Mutational analysis of an antibody Fv designed against the fritz homolog

The target, WD repeat-containing and planar cell polarity effector protein fritz homolog, was represented by this sequence: ALSGGQLGPGELLQQRLRCGQVDQALGILGAMEWSTMGTECYRALTSVTDYLLRLELDQTREAQLEAALGVFYVPPRPLSDSVVLEYRGPISKYARRFFHHLLRHQRFEKAFLLAVDIGARDLFMV

The starting antibody Fv had these variable domains: VH: EVQLQQSGAELVKPGSSVKISCKTSGDTFTDYDMNWVKQSHGKSLEWIGNIFPEFGFTRYNQKFKGKATLTVDKSSSTAYIQLNSLTSEDSAVYYCARALKVRSLFGSQPFLYWGQGTTLTVSS VL: DIVMTQSPASLSASVGDTVTITCRASEFVLYGLTWYQQKQGGSPQLLVYAASNLADAVPSRFSGSGSGTQFSLKINRLQPEDFGTYYCQHSYSDGAAFGGGTKLEIK

Computed backbone of the complex, before any changes:
Amino acid sequence: ALSGGQLGPGELLQQRLRCGQVDQALGILGAMEWSTMGTECYRALTSVTDYLLRLELDQTREAQLEAALGVFYVPPRPLSDSVVLEYRGPISKYARRFFHHLLRHQRFEKAFLLAVDIGARDLFMV
Amino acid sequence: EVQLQQSGAELVKPGSSVKISCKTSGDTFTDYDMNWVKQSHGKSLEWIGNIFPEFGFTRYNQKFKGKATLTVDKSSSTAYIQLNSLTSEDSAVYYCARALKVRSLFGSQPFLYWGQGTTLTVSS
Amino acid sequence: DIVMTQSPASLSASVGDTVTITCRASEFVLYGLTWYQQKQGGSPQLLVYAASNLADAVPSRFSGSGSGTQFSLKINRLQPEDFGTYYCQHSYSDGAAFGGGTKLEIK
């Protein structure tokens, strides 16, 4: 990593995640630019969400998953149409895993809000 | 444009109860959380709780459980806060506030629309 | 419960000054930080949301920054109408919390 330059943000994020430093990994994710590094942003987002989804859900991890997915679903600055079109499908698979975790932990209001946010009305077919 | 109109000032005795109203015009009442905020004289804002009118979901700041009860009347687009067992500590300005967007799991829900405030004075 | 710690509690400044108000969250909130302005006798008004987005009609001399747990509101070239009290807030699916406020007074 030191030969030839400094770690890129994606590599640094993975390093933080391997050390269990999820909040620091989320900070890096939030600072990354989708317009120029879309693939790296996607890999970073899915790495953080997958890491958290492999663990037992608790209040802290629930908040961390909300923050991670929010980088895509409710970004502080709008993502371009091309970024949304390319990554919405693949990212929704992680959001649907989160939905099922919320249901297992009886977090029904949050599960409902998640389904609405990601446009997955089939999860609440009435 | 969304407008929130609150009921007028209240002067009440300790031990009594009061009900403050907040009438909404200009948007779909049932799609947005209605929040209630307390501002003690010269002090910070305290979030009391919210209600989601469509399904009646309520959340309360633990400090206000048992003190405050939030309700809605969908037919009149009006939200209410009832405050019980009043003491001088309850004297404050009470605001209703509407979120900027429909309730979402992600991100903050900033309060864009605020009522004018209702001054409650609890005095023996 | 999330605690929002705001500083300073009060600030005296002159028209034309640049001032900065800070807010720290007790838990990670990434971008979930809102700023409100409350003028004497009025209701709070939305100023900045999602840490850095200016609400409609807010002058560009206001700017918000920060992420995670550390946030700032900066006011350049302070104007007479900017005096009042400023509050940070985090609103999330389980609740909301306000900072203690910063009273900005004319010197």
């Amino acid at each position: 990593a030191l030969s030839g330059g400094q770690l890129g943000p994606g590599e640094l994020l993975q390093q933080r995640l391997r050390c269990g430093q999820v909040d620091q990994a989320l900070g890096i994710l939030g600072a990354m630019e989708w317009s120029t590094m879309g693939t790296e942003c996607y890999r970073a987002l899915t790495s953080v969400t997958d890491y958290l989804l492999r663990l037992e859900l608790d209040q802290t991890r629930e908040a961390q998953l909300e923050a991670a997915l929010g980088v895509f679903y409710v970004p502080p600055r709008p993502l371009s149409d091309s970024v949304v079109l390319e990554y919405r499908g693949p990212i929704s698979k992680y959001a649907r895993r989160f939905f099922h975790h919320l249901l297992r932990h009886q977090r029904f209001e949050k599960a409902f809000l998640l389904a609405v946010d990601i446009g997955a009305r089939d999860l609440f077919m009435v | 444009e969304v407008q929130l109109q609150q009921s007028g000032a209240e002067l009440v005795k300790p031990g009594s109860s009061v009900k403050i109203s907040c009438k909404t015009s200009g948007d779909t009442f049932t799609d947005y959380d209605m929040n209630w905020v307390k501002q003690s004289h010269g002090k910070s804002l305290e979030w009391i709780g919210n209600i989601f009118p469509e399904f009646g979901f309520t959340r309360y700041n633990q400090k206000f459980k048992g003190k405050a009860t939030l309700t809605v009347d969908k037919s009149s687009s009006t939200a209410y806060i009832q405050l019980n067992s009043l003491t001088s500590e309850d004297s404050a300005v009470y605001y209703c506030a509407r979120a900027l967007k429909v309730r979402s799991l992600f991100g903050s829900q900033p309060f864009l629309y605020w009522g004018q405030g209702t001054t409650l004075t609890v005095s023996s | 419960d999330i605690v929002m710690t705001q500083s300073p509690a009060s600030l005296s400044a002159s028209v034309g000054d640049t001032v900065t108000i800070t807010c720290r969250a007790s838990e990670f909130v990434l971008y979930g930080l809102t700023w409100y302005q409350q003028k004497q006798g009025g209701s709070p008004q939305l100023l900045v949301y999602a840490a850095s987005n200016l609400a409609d009609a807010v002058p560009s001399r206001f700017s918000g920054s920060g992420s995670g747990t550390q946030f700032s509101l900066k006011i350049n070239r302070l104007q007479p109408e900017d005096f009042g009290t400023y509050y940070c807030q985090h609103s999330y699916s389980d609740g909301a919390a306000f900072g203690g406020g910063t009273k900005l007074e004319i010197k």

Binder residues are prefixed HC (heavy chain) or LC (light chain) and numbered sequentially along each chain, not by an antibody scheme; unprefixed residues are the target's. All structures and binding changes were predicted computationally, with no laboratory measurement.

The site was largely helical. HC L105 and HC F106, in CDR-H3, lay against a mostly hydrophobic surface including L69, Y73, L113 and L114, flanked by E66, K110 and D117. LC F28 rested on D23 and L26, LC Y31 met G30 and the loop residue P76, and LC D94 formed salt bridges with R107 and K110. Each mutant was compared with the parent sequence, meaning the best design up to that point.

HC F52->Y with HC F106->L was predicted to come out ahead of the parent sequence. HC Y52 packed on L113, where phenylalanine had made no steady contact. The smaller HC L106 gave up G70 and V74 but kept E66, L69, Y73, L114 and D117, adding a backbone hydrogen bond to D117. Leucine may have let the loop seat better, although either mutation could have been responsible. Both were carried forward.

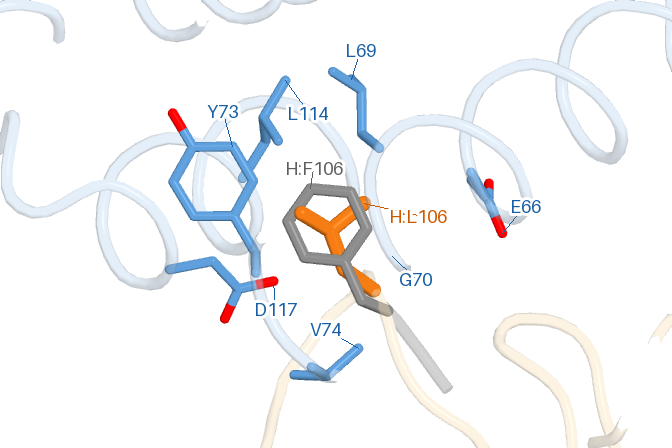
HC F106->L near E66, L69, Y73, L114 and D117, with the old side chain gray, the new one orange and target residues blue. The close-ups each come from a single predicted structure, whose polar contacts are dashed; some don't hold up in repeat predictions, and the text doesn't count them.

For HC R103->Y, LC L30->F and LC S93->G together, the computed effect on binding was strongly unfavorable. HC R103 had packed on L113, LC L30 had grazed the surface around L26 and A67, and LC S93 had hydrogen-bonded to E66 and K110. The mutant could not be placed reliably on the target, leaving the cause unresolved.

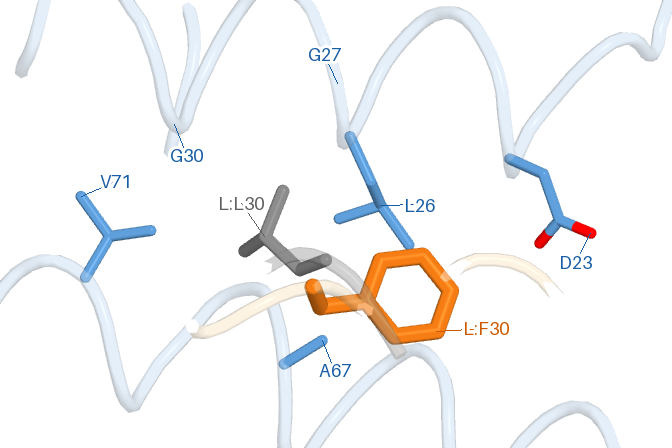
LC L30->F near L26, G27, G30, A67 and V71.

The combination of HC R103->Y, HC L105->H and LC S93->Y was modelled as a severely impaired binder, again without a dependable structure. HC L105 had packed against E66, K110, L113 and L114, and a polar ring might have fitted poorly there. HC R103->Y, shared with the previous mutant, was also suspect.

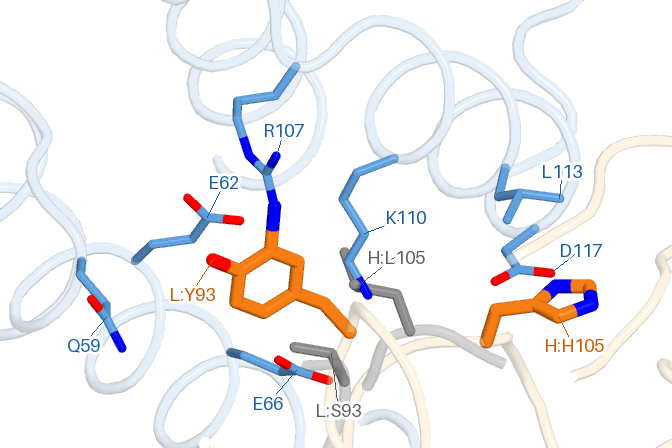
HC L105->H and LC S93->Y near E62, E66, K110, L113 and D117.

HC F57->Q, LC F28->Y and LC D94->W produced much weaker predicted binding. HC Q57 retained E109 but lost F112, while LC Y28 touched the same residues as phenylalanine. LC W94 merely packed on K110, forfeiting the salt bridges to it and R107. Losing charge pairing and aromatic packing together plausibly explained the decline.

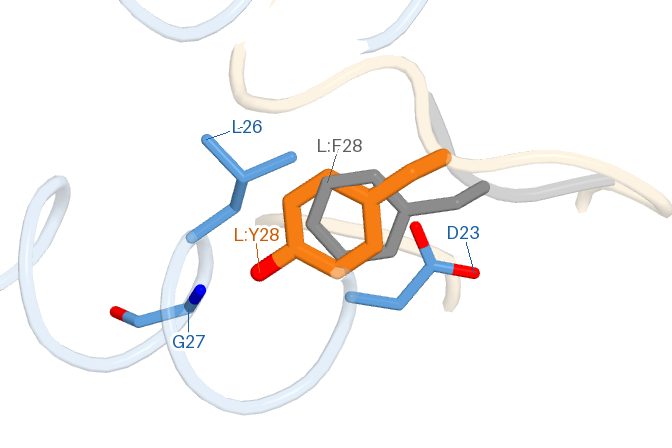
LC F28->Y beside D23, L26 and G27.

Following HC F55->E, HC S108->L and LC G32->Y, predicted affinity increased greatly. HC E55 packed on F112 as phenylalanine had, and HC position 108 made no steady contact before or after. LC Y32 reached A67, which glycine had not, while LC Y92 gained A63 and A67, and LC L30 settled on L26. This broader light-chain packing may have outweighed a lost hydrogen bond between LC S93 and K110. All three mutations entered the parent sequence.

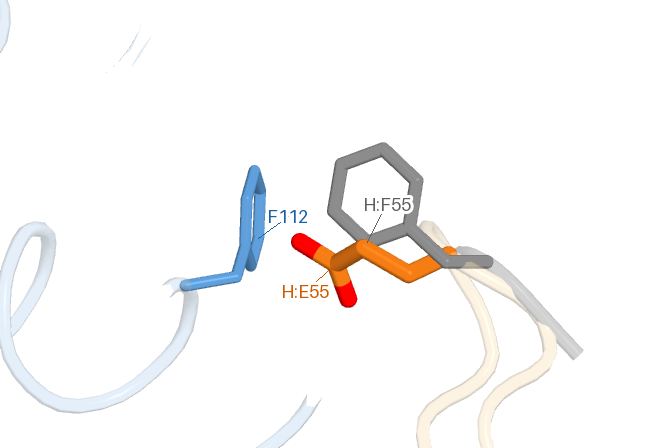
HC F55->E beside F112.

The model estimated that HC R59->Q with HC L105->T left binding essentially unchanged. HC R59 had only brushed K110 and L113, and glutamine made no steady contact. HC T105 kept L113 and the backbone bond to D117 but lost packing on E66, K110 and L114. A new hydrogen bond from its hydroxyl to D117 may have compensated. The parent sequence was retained.

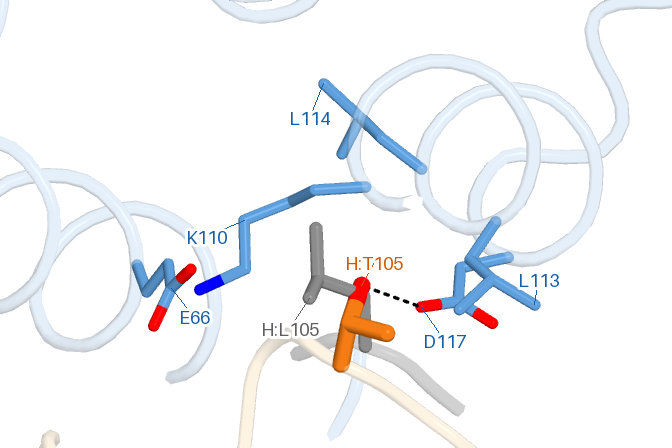
HC L105->T among E66, K110, L113, L114 and D117.

HC R59->D, HC L106->I and LC F28->Y were expected to fall far behind the parent sequence, and no credible complex emerged. Isoleucine branches next to the backbone and might not have fitted the space leucine occupied among L69, Y73 and L114. The charge reversal near K110, or the added hydroxyl near L26, could equally have contributed.

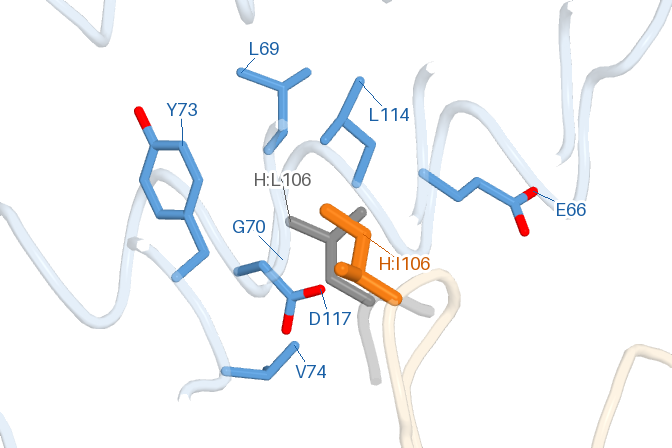
HC L106->I near E66, L69, Y73, L114 and D117.

The predicted effect of HC L105->Q, LC L30->Y and LC S52->W was highly unfavorable. HC Q105 hydrogen-bonded to E66 but left L114, and HC L106 lost its backbone bond to D117. Yet LC Y30 added hydrogen bonds to the backbone of L26 and G30, and LC W52 packed on R77, which serine had only skimmed. These gains apparently could not offset the disturbance in CDR-H3.

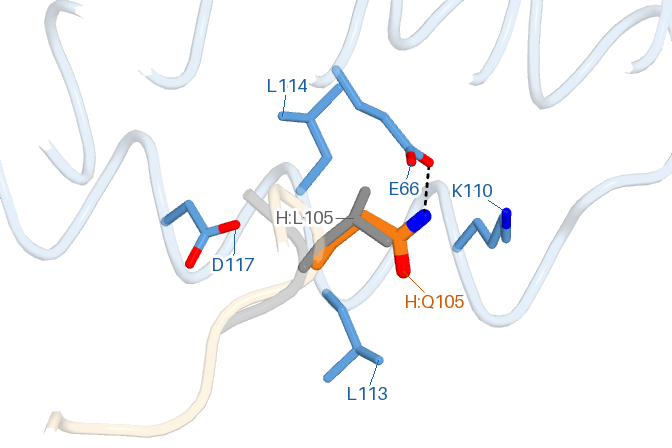
HC L105->Q among E66, K110, L113, L114 and D117.

HC E55->Y, HC L105->N and LC Y32->W gave what the model judged an impaired binder. HC Y55 extended from F112 to L113 and V116. HC N105 added hydrogen bonds to D117 and the L113 backbone but relinquished E66, K110 and L114, while LC W32 exchanged A67 for V74. Threonine had been tolerated with similar losses at HC position 105, so the departure from A67 may have mattered.

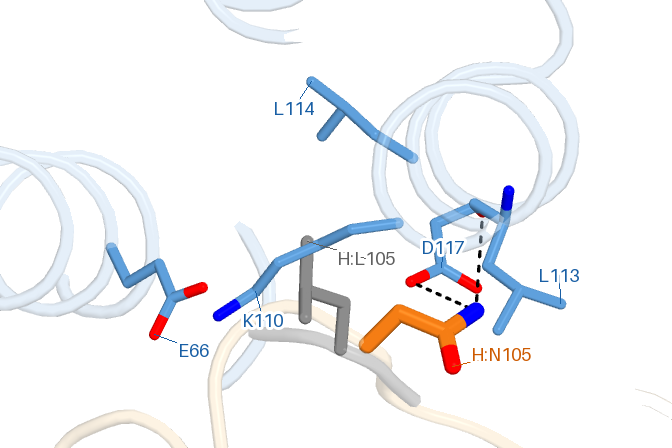
HC L105->N among E66, K110, L113, L114 and D117.

Far weaker binding was computed for HC Q109->V, LC Y31->I and LC D94->Y, whose placement on the target was uncertain. HC Q109 had made no steady contact. The likelier causes were removal of the LC Y31 ring from G30 and P76, and of the LC D94 charge from R107 and K110.

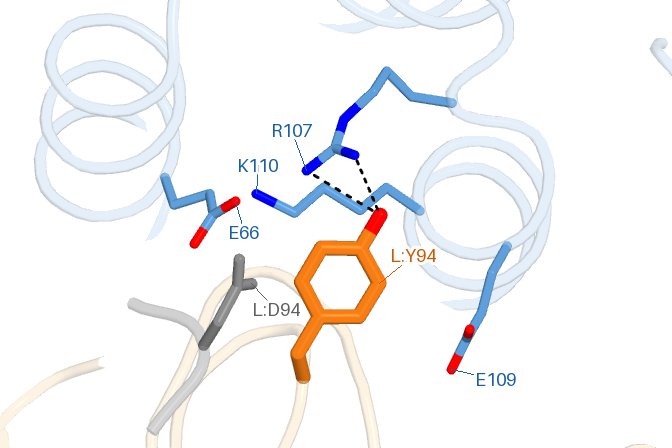
LC D94->Y near E66, R107, E109 and K110.

With HC T58->D, LC F28->Y and LC L30->G, modelled affinity decreased sharply, and no trustworthy binding mode was found. HC T58 had lain at the fringe of E109, where aspartate risked repulsion. Both light-chain mutations altered residues packed on L26, with glycine removing a side chain altogether.

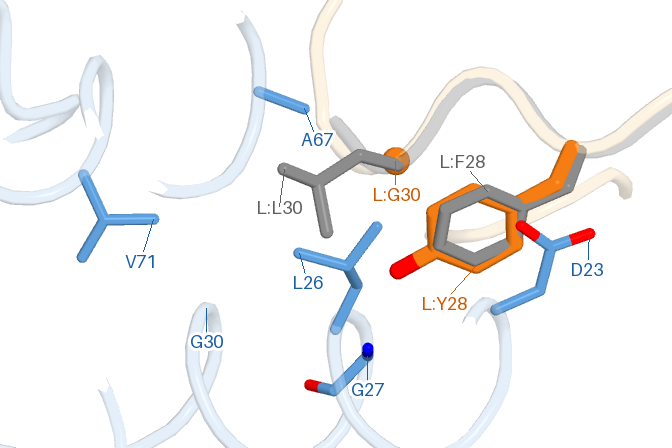
LC F28->Y and LC L30->G near D23, L26, G27 and G30, with the mutant superimposed on the earlier design's pose.

The model estimated that LC F28->Y with LC Y92->F greatly diminished binding. LC Y28 kept D23 and L26 and hydrogen-bonded to the G27 backbone, while LC F92 kept A63 and A67 and added E66. Apart from LC L30 leaving L26, the contacts offered little explanation. LC F28->Y had recurred in poorly ranked mutants, though never alone.

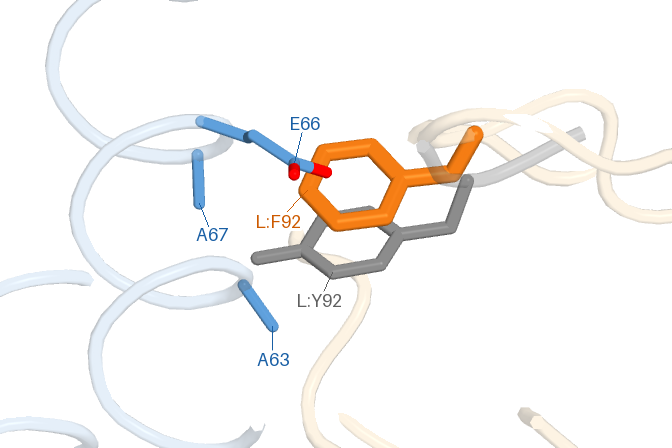
LC Y92->F beside A63, E66 and A67, with the old binder superimposed on the new pose.

HC L105->V with LC F28->D was predicted to trail the parent sequence by a wide margin. HC V105 kept K110, L113 and L114 but no longer reached E66, and HC L106 lost its hold on D117. LC D28 abandoned the packing on D23, L26 and G27 and brought a negative charge close to D23, which was probably repulsive.

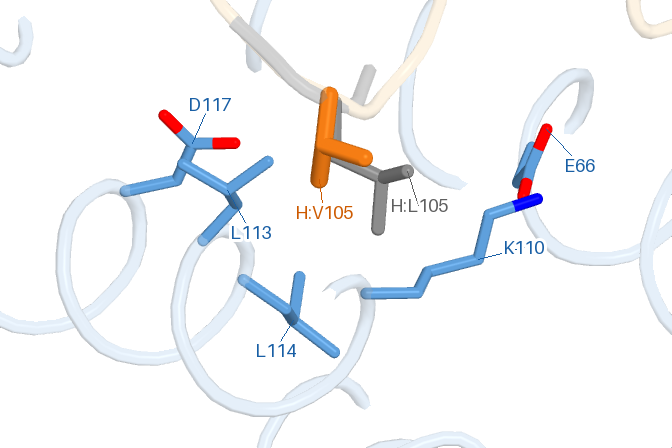
HC L105->V among E66, K110, L113, L114 and D117.

For HC L105->V, LC Y32->N and LC D94->E, the modelled effect was markedly unfavorable. Valine again lost E66, and HC L106 its backbone bond to D117. LC N32 left A67, and LC Y92 came away from A63 and A67. LC E94 paired with R107 but not K110, suggesting that side-chain length mattered as well as charge.

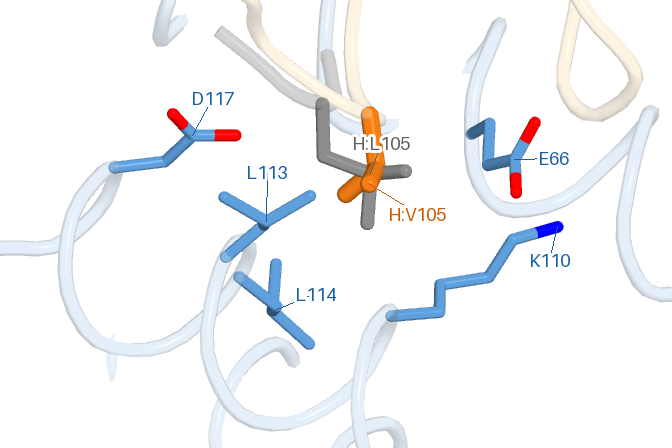
HC L105->V, with E66, K110, L113, L114 and D117 drawn around it.

LC S91->T, LC S93->G and LC A96->W yielded an improved binder by prediction. Neither LC position 91 nor 96 made steady target contact before or after, and LC G93 only grazed A63 and E66, whereas serine had packed on A63. The contacts did not explain the gain, which might have reflected a change in CDR-L3 conformation. All three mutations were carried forward.

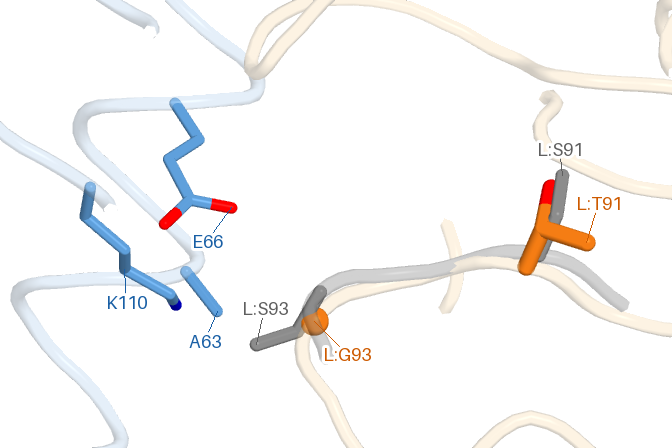
LC S93->G and LC S91->T near A63, E66 and K110.

LC Y31->E, LC Y32->L and LC Y92->K resulted in much weaker computed binding. LC E31 lost G30 and scarcely reached P76, LC L32 lost A67, and LC K92 traded A63 and A67 for a salt bridge with D23. That ion pair seemed a poor substitute for tyrosine rings lying over small residues.

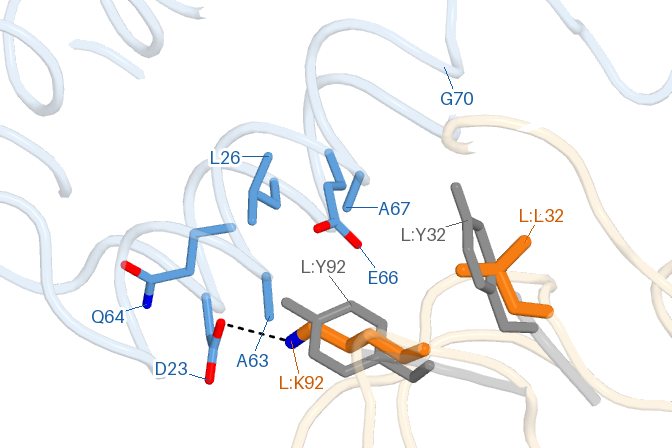
LC Y92->K and LC Y32->L near D23, A63, A67 and G70.

After HC L106->P, LC F28->V and LC L30->R, predicted affinity decreased steeply, with no reliable complex to inspect. Proline lacks the amide hydrogen with which HC L106 presumably bonded to D117. Valine offered less surface to L26 than phenylalanine, and arginine introduced charge where LC L30 had lightly touched uncharged residues.

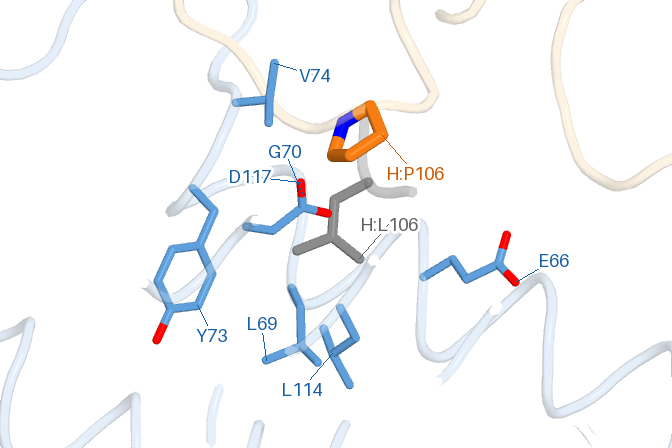
HC L106->P near L69, Y73, L114 and D117, with the mutant superimposed on the earlier design's pose.

The best design overall combined HC F52->Y, HC F55->E, HC F106->L and HC S108->L with LC G32->Y, LC S91->T, LC S93->G and LC A96->W. It had a confidently modelled interface and was predicted to bind far better than the starting Fv.

Its sequences were: VH: EVQLQQSGAELVKPGSSVKISCKTSGDTFTDYDMNWVKQSHGKSLEWIGNIYPEEGFTRYNQKFKGKATLTVDKSSSTAYIQLNSLTSEDSAVYYCARALKVRSLLGLQPFLYWGQGTTLTVSS VL: DIVMTQSPASLSASVGDTVTITCRASEFVLYYLTWYQQKQGGSPQLLVYAASNLADAVPSRFSGSGSGTQFSLKINRLQPEDFGTYYCQHTYGDGWAFGGGTKLEIK

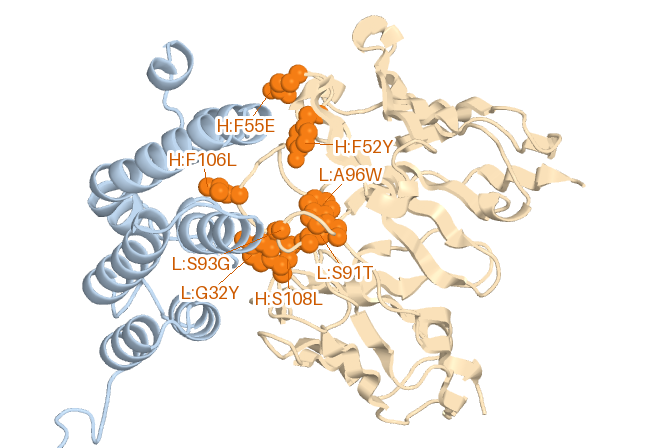
The final complex, with the target pale blue, the binder pale orange and side chains differing from the start as orange spheres.

Because mutations were always combined, preferences at single positions remained inferences. The predictions favored leucines at HC 105 and HC 106, covering E66, L69, Y73, L113 and L114, with their backbones and HC S104 hydrogen-bonded to D117. Threonine was tolerated at HC 105. Aromatic HC Y52 and HC F57 suited the adjoining surface at L113 and F112. In the light chain, the predictions favored LC F28 against L26, tyrosines at LC 31, LC 32 and LC 92 over G30, P76, A63 and A67, and LC D94 paired with R107 and K110 despite the nearby E62 and E66. They argued against replacing these light-chain residues, even conservatively, against isoleucine or proline at HC 106, and against placing an acidic side chain beside D23. Extra peripheral contacts did not, by themselves, signal better predicted binding.